Interviewer: The target is the addiction module toxin RelE from Pseudomonadota: MRVISKKPLREFWQRHPESRPMLEDWFRKASGLSAISFPALRQSFGSADYVDGFTLFDVGGNRYRIAAVVHYDKQRMYVRQVMTHAECDRNDWRKK

The starting antibody Fv, with each chain numbered sequentially, is: VH: QVQLQESGPGLVKPSQTLSLTCSFSGFPLTTGYYAVGWIRQPSGKGLEWLAYITWDDDKYYNPSLKSRLTISKDTSKNQVSLKITSVTAADTAVYFCARYKRMSYDYWGQGTLVTVSS VL: DIQMTQSTSSLSASVGDRVTITCRASQRLLYGAAWYQQKPGKAVKLLIYYANVLGSGVPSRFSGSGSGTDYTLTISSLQQEDFATYFCQQLDSIPFTFGQGTKLEIK

The predicted pose of the binder on its target:
């Protein structure tokens, strides 16, 4: 899938340098994904969940999360936010 | 442990408003993962999805019933309410509330029978 | 609206049998089907979500499969407590429609 974009990942690991290897691995894996449905996506991302229009990915053994909007018909993935587990639990990432 | 329980009037006359309450425990309807929905089952028939309400107060209704349905919540009491106006015999059913999570309803109440009869 | 069709309304089976229940969506699902178990006088129980993920506390003899429009629930070795009615559901779009149900009866 085309991941749009790498910028939120870079901005996050500038604040959290230890996350960079894990987020770069996620980006490579997501960029190579050809899933046509969410169950197919879960074959590659076994901990992925769907919440209120967003696909949530676990990164780094549940330390970080990526919220994205996935368009299966266009094979595009829009990164909305990269966050810590605590930030995700507060639901601020779903606000405009 | 997650629990949900429906309460309702048991018997309602035609043309009246049916009011249902779902009381729940074991999760907060104040954070971003959950919604509570209503599903009904007429005797000997299948399940019909009615409505749900999210933690952030978004409301969604079955389009075939939308003009008659109102869903609301009271998060301080852990309650969700459904009103159905102008009831007929076709509204006779067992009514369930259930928690929405992960594209499914993972916990259900045991249901409450509502009969619409004159 | 997406229609969910369970073509079999009832099945007869014996304890120990492998049972498969099918469900067809009127259009391709992006998020798969959910499966539920219903017994008289009891709360409905989630078995499977995302087409193939086992619900919390659900025995491993239950499994789900399928993609696109065709979904299946399988019970690998039927137990006495598994005699119930089974429903599929789609949650891709409102209204979140259910299949008509398949009643699994003791043979």
């Amino acid at each position: 899938m085309r991941v749009i974009s790498k910028k939120p990942l870079r901005e996050f690991w500038q604040r959290h340098p230890e996350s960079r290897p894990m987020l770069e691995d996620w980006f490579r894996k997501a960029s190579g994904l050809s899933a046509i449905s969410f169950p197919a996506l879960r074959q590659s991302f076994g901990s992925a969940d769907y919440v209120d229009g967003f696909t949530l990915f676990d990164v780094g053994g549940n330390r970080y999360r990526i919220a994205a909007v996935v368009h299966y018909d266009k094979q595009r993935m829009y990164v909305r936010q990269v966050m810590t587990h605590a930030e995700c639990d507060r639901n601020d990432w779903r606000k405009k | 442990q997650v629990q949900l329980q429906e309460s309702g009037p048991g018997l309602v006359k035609p043309s009246q408003t049916l009011s249902l309450t779902c009381s729940f425990s074991g999760f907060p309807l104040t954070t971003g993962y959950y919604a509570v929905g209503w599903i009904r089952q007429p005797s000997g028939k299948g399940l019909e999805w009615l409505a749900y309400i999210t933690w952030d107060d978004d409301k969604y209704y079955n389009p075939s019933l939308k003009s008659r349905l109102t869903i609301s919540k009271d998060t301080s009491k852990n309650q969700v309410s459904l009103k159905i106006t102008s009831v007929t015999a076709a509204d006779t059913a067992v009514y369930f509330c259930a928690r929405y999570k992960r594209m499914s309803y993972d916990y259900w109440g045991q249901g409450t029978l509502v009969t619409v009869s004159s | 609206d997406i229609q969910m069709t369970q073509s079999t309304s009832s099945l007869s089976a014996s304890v120990g049998d492998r049972v498969t229940i099918t469900c067809r969506a009127s259009q391709r699902l992006l998020y798969g089907a959910a499966w539920y178990q219903q017994k008289p006088g009891k709360a409905v129980k989630l078995l499977i979500y995302y087409a193939n993920v086992l619900g919390s506390g659900v025995p491993s003899r239950f499994s789900g499969s399928g993609s696109g429009t065709d979904y299946t629930l399988t019970i690998s070795s039927l137990q006495q407590e598994d005699f119930a009615t089974y429903f599929c559901q789609q949650l891709d779009s409102i209204p979140f429609t259910f299949g008509q149900g398949t009643k699994l009866e003791i043979k």

All structures and binding effects here are computed predictions rather than measurements.

If light-chain R28Y were built, would it beat the starting design at binding RelE?

Designer: Probably not; they are predicted to be even. In CDR-L1, arginine only grazes target Ile36, whereas tyrosine rests against it and hydrogen-bonds to its backbone. However, heavy-chain Gly32 loses a backbone hydrogen bond to target Arg94, which may offset the gain. The starting design remains the current lead.

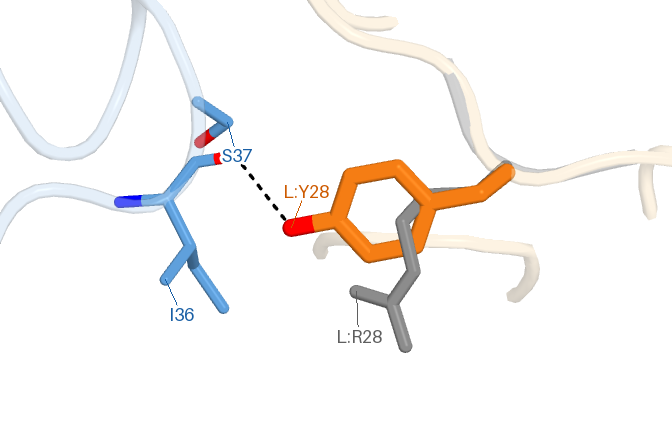
Light-chain R28Y beside target Ile36 and Ser37, with the old side chain gray, the new one orange and target residues blue. Only one of the repeated predictions is pictured each time, with dashes for its possible hydrogen bonds; the text follows the consensus of the predictions, so the two can differ.

Interviewer: Does heavy-chain T54N + light-chain L30I push affinity up or down?

Designer: Up, in the prediction, so this becomes the current lead. In CDR-H2, Thr54 has no stable contact, while asparagine hydrogen-bonds to target Asp52, a natural pairing of amide and carboxylate. In CDR-L1, isoleucine keeps leucine's backbone bond with target Phe38 and its packing against target Tyr72. Light-chain Ala51 loses contact with target Pro39. The new bond is a plausible cause, but the substitutions come together.

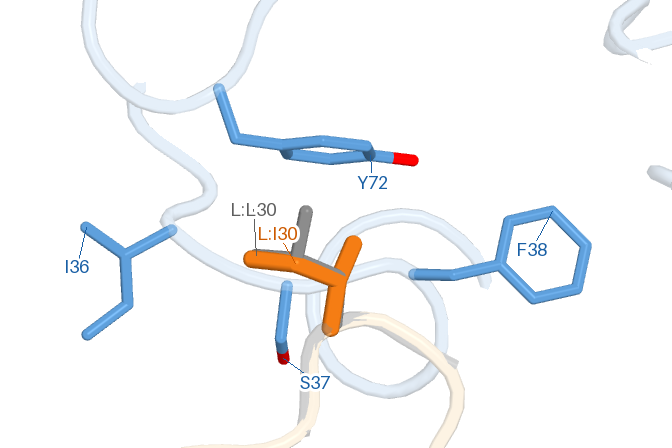
Light-chain L30I with target Ile36, Ser37, Phe38 and Tyr72.

Interviewer: Does heavy-chain Y60L improve affinity?

Designer: Yes, computed affinity improves, and the substitution is carried forward. Neither tyrosine nor leucine at this CDR-H2 position touches RelE consistently, so the contacts do not explain the gain.

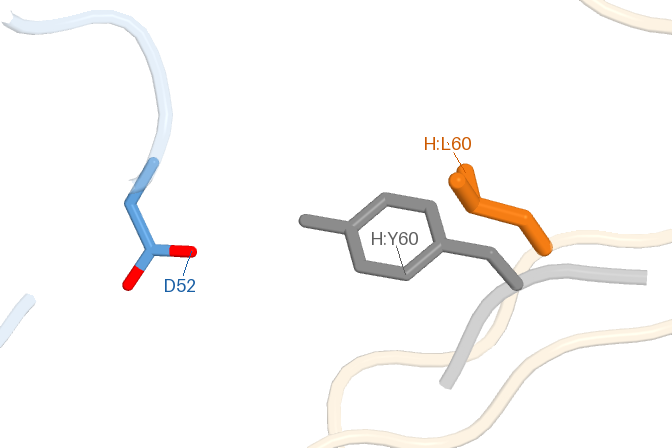
Heavy-chain Y60L with target Asp52.

Interviewer: Would a heavy-chain M103K candidate beat the current lead?

Designer: Probably not; it is predicted to fall far short. Met103 in CDR-H3 lies against target Tyr50, and with lysine the complex has no reliable pose. Adding a charge there may be costly in this particular sequence, though no contact shows why.

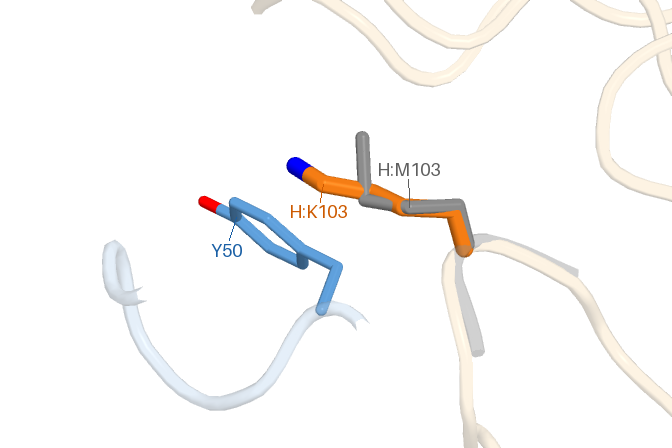
Heavy-chain M103K, overlaid on the current lead's pose, with target Tyr50.

Interviewer: Which way does light-chain G32D move affinity?

Designer: Sharply down, by prediction. This CDR-L1 glycine just brushes target Pro39, and the aspartate candidate cannot be placed with confidence. There may be too little room for a charged side chain beside that nonpolar ring.

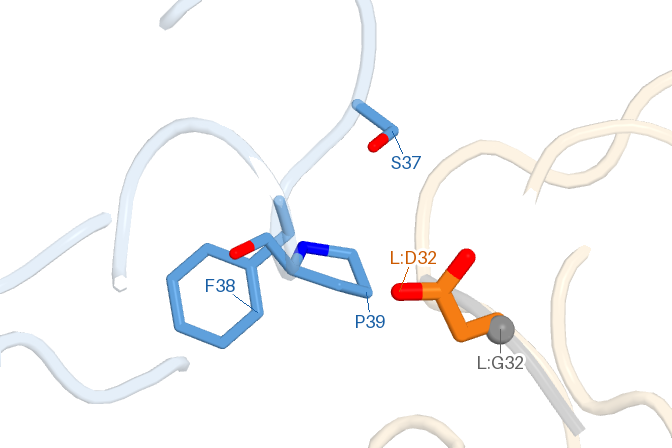
Light-chain G32D, overlaid on the current lead's pose, with target Ser37, Phe38 and Pro39.

Interviewer: Is affinity any better with light-chain Y31N?

Designer: No, predicted affinity drops steeply. Tyr31 in CDR-L1 packs against target Phe38 and Tyr50, and with asparagine the binding mode is uncertain. A small polar amide probably cannot replace a broad ring against this aromatic surface.

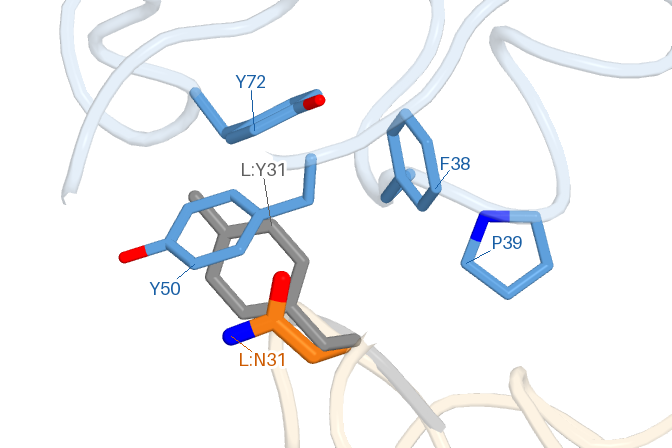
Light-chain Y31N, overlaid on the current lead's pose, with target Phe38, Pro39, Tyr50 and Tyr72.

Interviewer: Would heavy-chain Y100G + M103K bind better than the current lead?

Designer: Probably not; it is expected to be much weaker. In CDR-H3, Tyr100 skims target Tyr50 while Met103 packs against it, and the candidate yields no dependable pose. Glycine may loosen the loop, but the lysine alone already causes a large loss in this background.

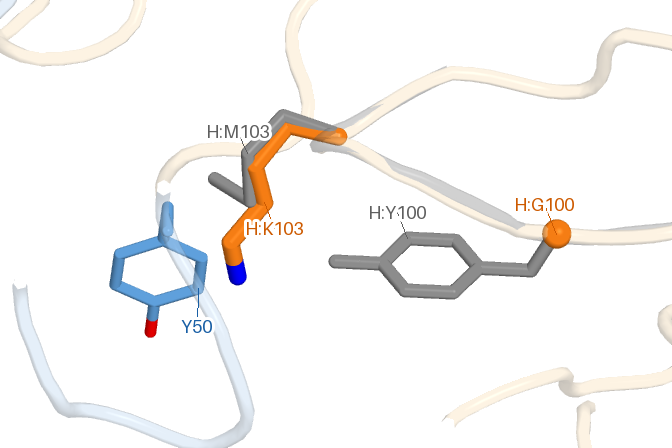
Heavy-chain Y100G + M103K, overlaid on the current lead's pose, with target Tyr50.

Interviewer: Does heavy-chain M103K + light-chain L91S raise or lower affinity?

Designer: It lowers modelled affinity greatly. Leu91 in CDR-L3 has no lasting target contact to lose, and again the pose is unresolved. Serine does not rescue the lysine candidate, and its own effect is unclear.

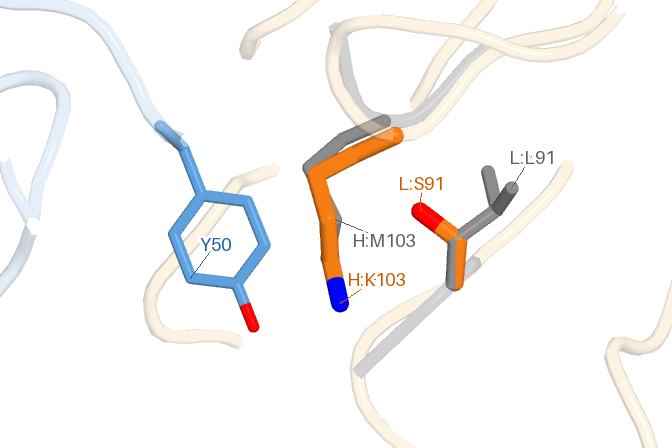
Heavy-chain M103K + light-chain L91S, overlaid on the current lead's pose, with target Tyr50.

Interviewer: Does heavy-chain Y100R + M103K improve affinity?

Designer: No, computed affinity falls a long way. The pose shifts, and both positions trade their contact with target Tyr50 for salt bridges to target Asp89. Such pairs look attractive, but they apparently do not make up for leaving the earlier arrangement.

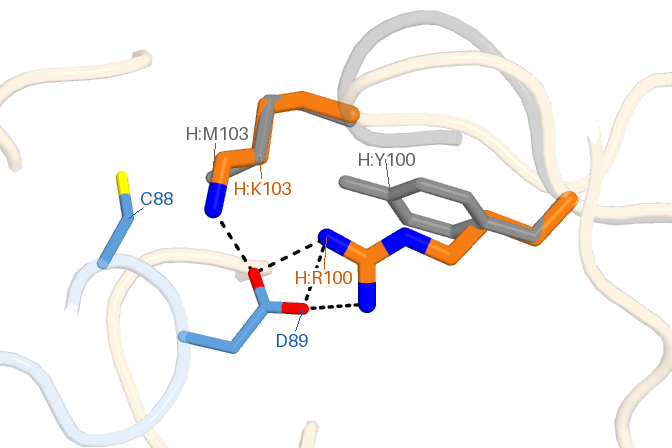
Heavy-chain Y100R + M103K with target Cys88 and Asp89, the current lead overlaid on the candidate's pose.

Interviewer: If light-chain Y50E were built, would it overtake the current lead?

Designer: Probably not; the prediction puts it far behind. This CDR-L2 tyrosine packs against target Phe38 and Arg42, and hydrogen-bonds to target Asp49 and the backbone of target Tyr50. Glutamate gives no trustworthy pose. It lacks the ring and may also repel target Asp49.

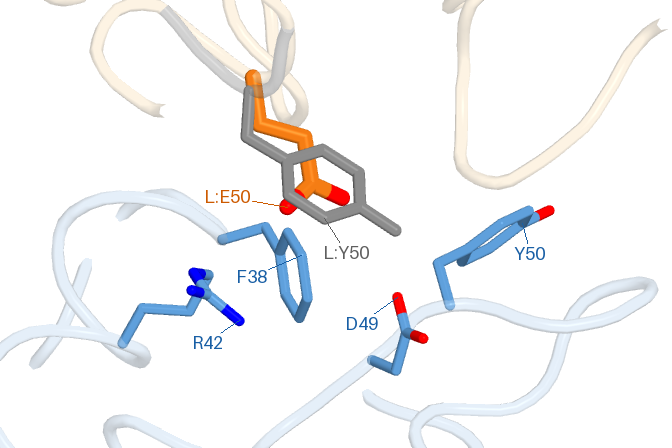
Light-chain Y50E, overlaid on the current lead's pose, with target Phe38, Arg42, Asp49 and Tyr50.

Interviewer: Does heavy-chain Y100F + light-chain I30L send affinity up or down?

Designer: Neither, it seems from the prediction, so the current lead stays. Phenylalanine gives up tyrosine's faint touch on target Tyr50. Leucine keeps the backbone bond to target Phe38 and the packing with target Tyr72, suggesting that either branched hydrophobic residue serves there.

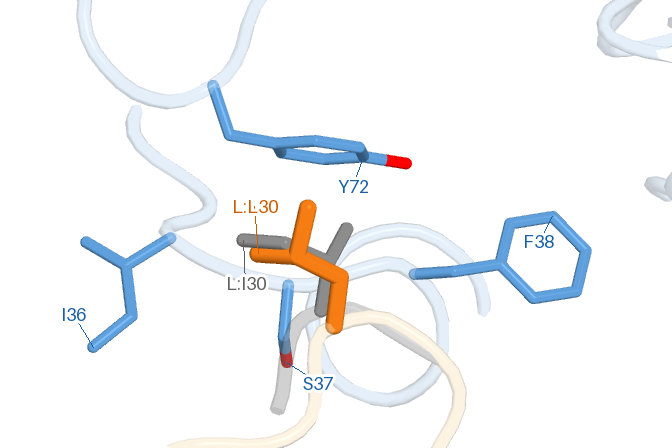
Light-chain I30L with target Ile36, Ser37, Phe38 and Tyr72.

Interviewer: Is affinity better with heavy-chain G32Q + Y52K?

Designer: Yes, predicted affinity improves, and both join the current lead. Gly32 in CDR-H1 offers only a backbone hydrogen bond to target Arg94. Glutamine instead lies against target Val51, Asn91 and Trp93, bonding to that asparagine through both backbone and side chain. In CDR-H2, Tyr52 grazes target Asp52, while lysine makes no consistent contact. Heavy-chain Asp56 also comes near the like-charged target Asp52. Glutamine's reach may explain the gain, but neither substitution is seen alone.

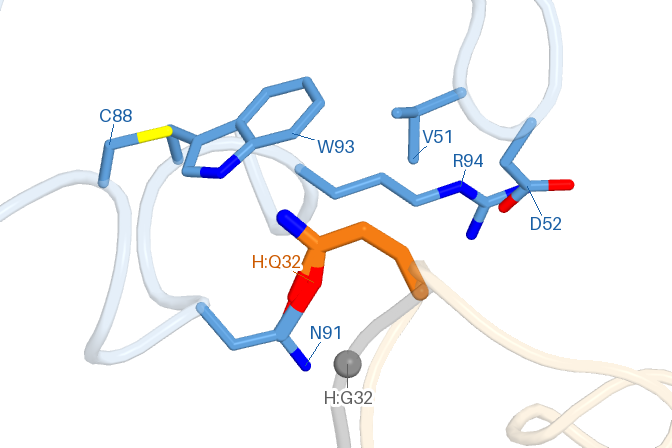
Heavy-chain G32Q with target Val51, Asp52, Cys88, Asn91, Trp93 and Arg94, the earlier binder overlaid on the candidate's pose.

Interviewer: Would heavy-chain Y33V beat the current lead?

Designer: Probably not; it is expected to fall short. Tyr33 in CDR-H1 rests on target Val51, whereas valine merely brushes target Arg94. Heavy-chain Gln32 gains a backbone bond to that arginine, but this seems insufficient to replace the ring's packing.

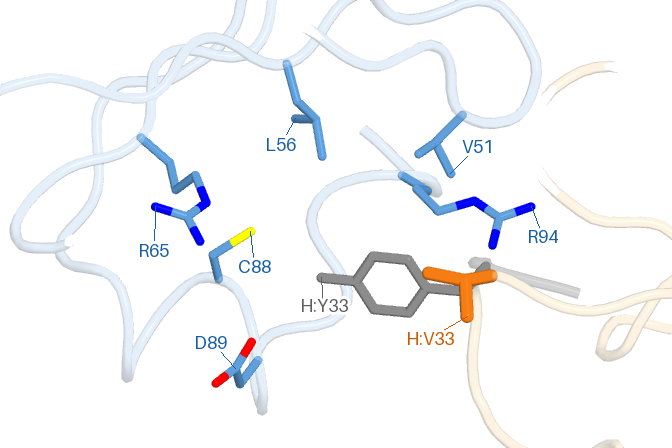
Heavy-chain Y33V with target Val51, Leu56, Arg65, Cys88, Asp89 and Arg94.

Interviewer: Which way does heavy-chain R102T + light-chain Y31M push affinity?

Designer: Far down, as modelled. Arg102 in CDR-H3 packs against target Asp49 and forms a salt bridge with it, while the short, neutral threonine scarcely reaches target Asp49 and Tyr50. Methionine retains tyrosine's contacts with target Phe38 and Tyr50.

Elsewhere, heavy-chain Gln32 loses its packing with target Val51 and Trp93 and its side-chain bond to target Asn91. Heavy-chain Thr31 gains a backbone bond to that asparagine, and heavy-chain Tyr33 meets target Arg94. The missing salt bridge is a likely contributor, though the two effects cannot be separated.

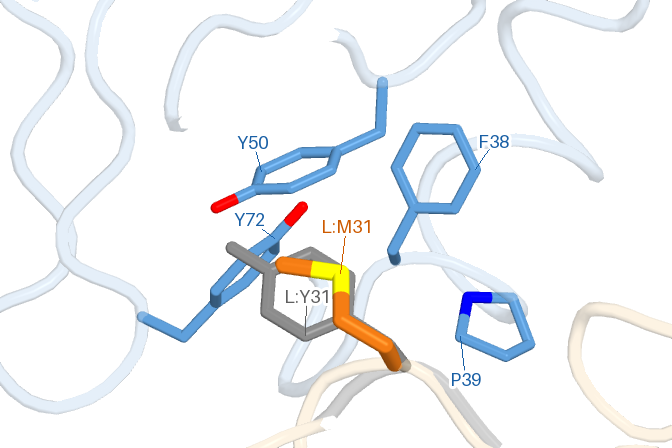
Light-chain Y31M with target Phe38, Pro39, Tyr50 and Tyr72.

Interviewer: Does heavy-chain M103K improve the affinity of the current lead?

Designer: Yes, this time predicted affinity improves, and the lysine is kept. Like methionine, it packs against target Tyr50, and its long, positively tipped chain can suit an aromatic ring. The background differs from the earlier attempt only by heavy-chain G32Q + Y52K, so that pair may steady a pose that accommodates lysine. The contacts alone do not explain the reversal.

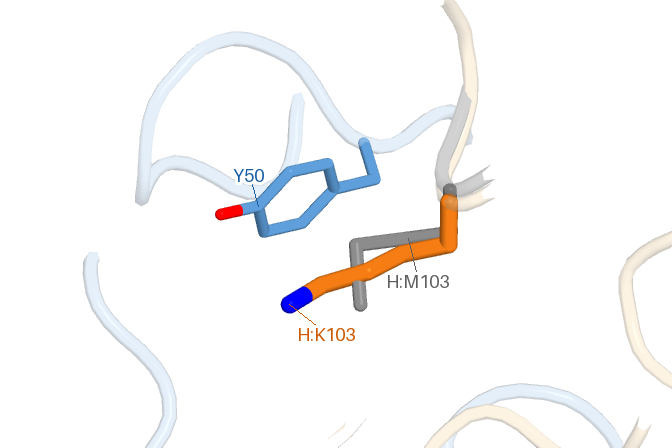
Heavy-chain M103K with target Tyr50.

Interviewer: Would heavy-chain R102K + light-chain Y50T outdo the current lead?

Designer: Probably not; computed binding is far weaker. Both original residues engage target Asp49, and without them no convincing pose emerges. Lysine keeps the charge but not arginine's flat bonding group, and threonine is probably too small to span target Phe38, Arg42 and Tyr50. Either could be responsible.

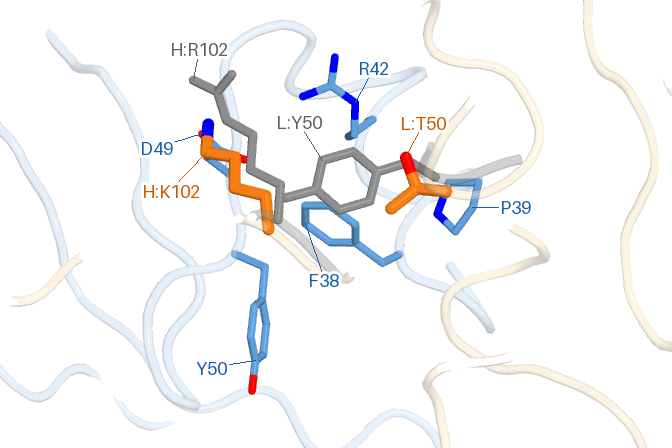
Heavy-chain R102K + light-chain Y50T, overlaid on the current lead's pose, with target Phe38, Pro39, Arg42, Asp49 and Tyr50.

Interviewer: In the current lead, does heavy-chain Y33V move affinity up or down?

Designer: Down, and the predicted loss is large. Packing against target Val51 disappears, the pose shifts, and valine only skims target Asn62. Heavy-chain Asn54 also loses its bond to target Asp52, suggesting that the tyrosine helps hold the heavy chain in position.

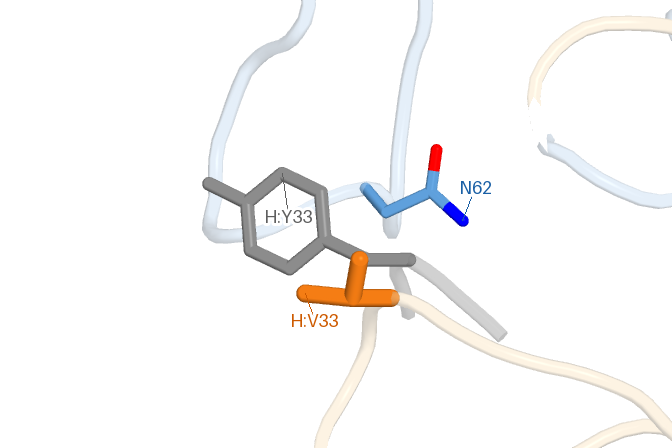
Heavy-chain Y33V with target Asn62, the current lead overlaid on the candidate's pose.

Interviewer: Does light-chain Y31I improve affinity?

Designer: No, modelled affinity drops heavily. Isoleucine keeps tyrosine's contact with target Tyr50 but misses target Phe38, and heavy-chain Asn54 and Trp55 lose their hydrogen bonds to target Asp52. Hydrophobicity alone seems inadequate here; the ring's shape and reach probably matter.

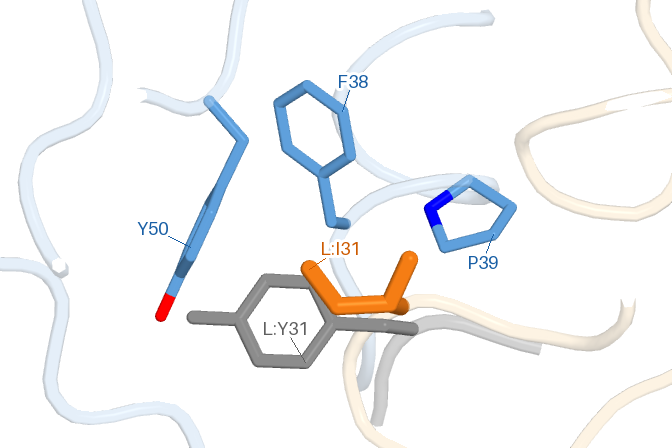
Light-chain Y31I with target Phe38, Pro39 and Tyr50.

Interviewer: Which candidate ranks best overall?

Designer: The one carrying heavy-chain G32Q + Y52K + T54N + Y60L + M103K and light-chain L30I. It is predicted to bind far better than the starting design, with a confidently modelled interface. Its sequence is: VH: QVQLQESGPGLVKPSQTLSLTCSFSGFPLTTQYYAVGWIRQPSGKGLEWLAKINWDDDKLYNPSLKSRLTISKDTSKNQVSLKITSVTAADTAVYFCARYKRKSYDYWGQGTLVTVSS VL: DIQMTQSTSSLSASVGDRVTITCRASQRLIYGAAWYQQKPGKAVKLLIYYANVLGSGVPSRFSGSGSGTDYTLTISSLQQEDFATYFCQQLDSIPFTFGQGTKLEIK

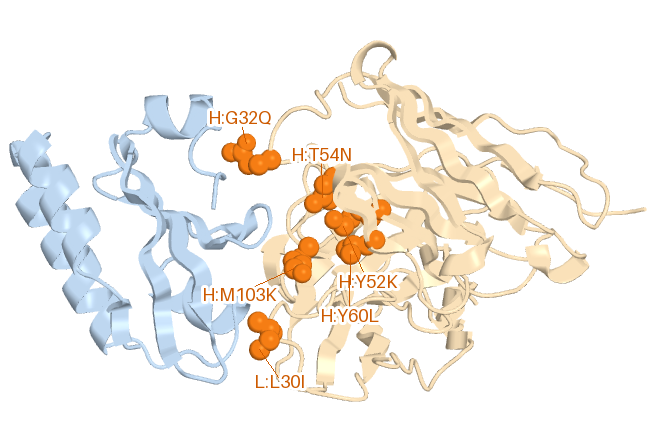
The whole final complex, with RelE pale blue, the binder pale orange and side chains that differ from the start as orange spheres.

Interviewer: What does this target want from a binder?

Designer: On the light chain, the predictions favor tyrosines at positions 31 and 50 against target Phe38 and Tyr50, with light-chain Tyr50 also bonding to target Asp49. Light-chain position 30 accepts leucine or isoleucine beside target Tyr72 while its backbone pairs with target Phe38.

On the heavy chain, they favor a ring at position 33 against target Val51 and a positive Arg102 opposite target Asp49. The best candidate adds hydrogen-bonding partners for the target's loops: heavy-chain Gln32 for target Asn91, and heavy-chain Asn54, alongside Trp55, for target Asp52. The evidence for heavy-chain positions 32, 54 and 102 comes only from paired substitutions. Heavy-chain position 103 suits a long side chain against target Tyr50, with lysine favored only once heavy-chain G32Q + Y52K is present.

The predictions argue against replacing the packing tyrosines with smaller, nonaromatic residues, putting aspartate in place of light-chain Gly32, and gaining salt bridges at the expense of the established pose.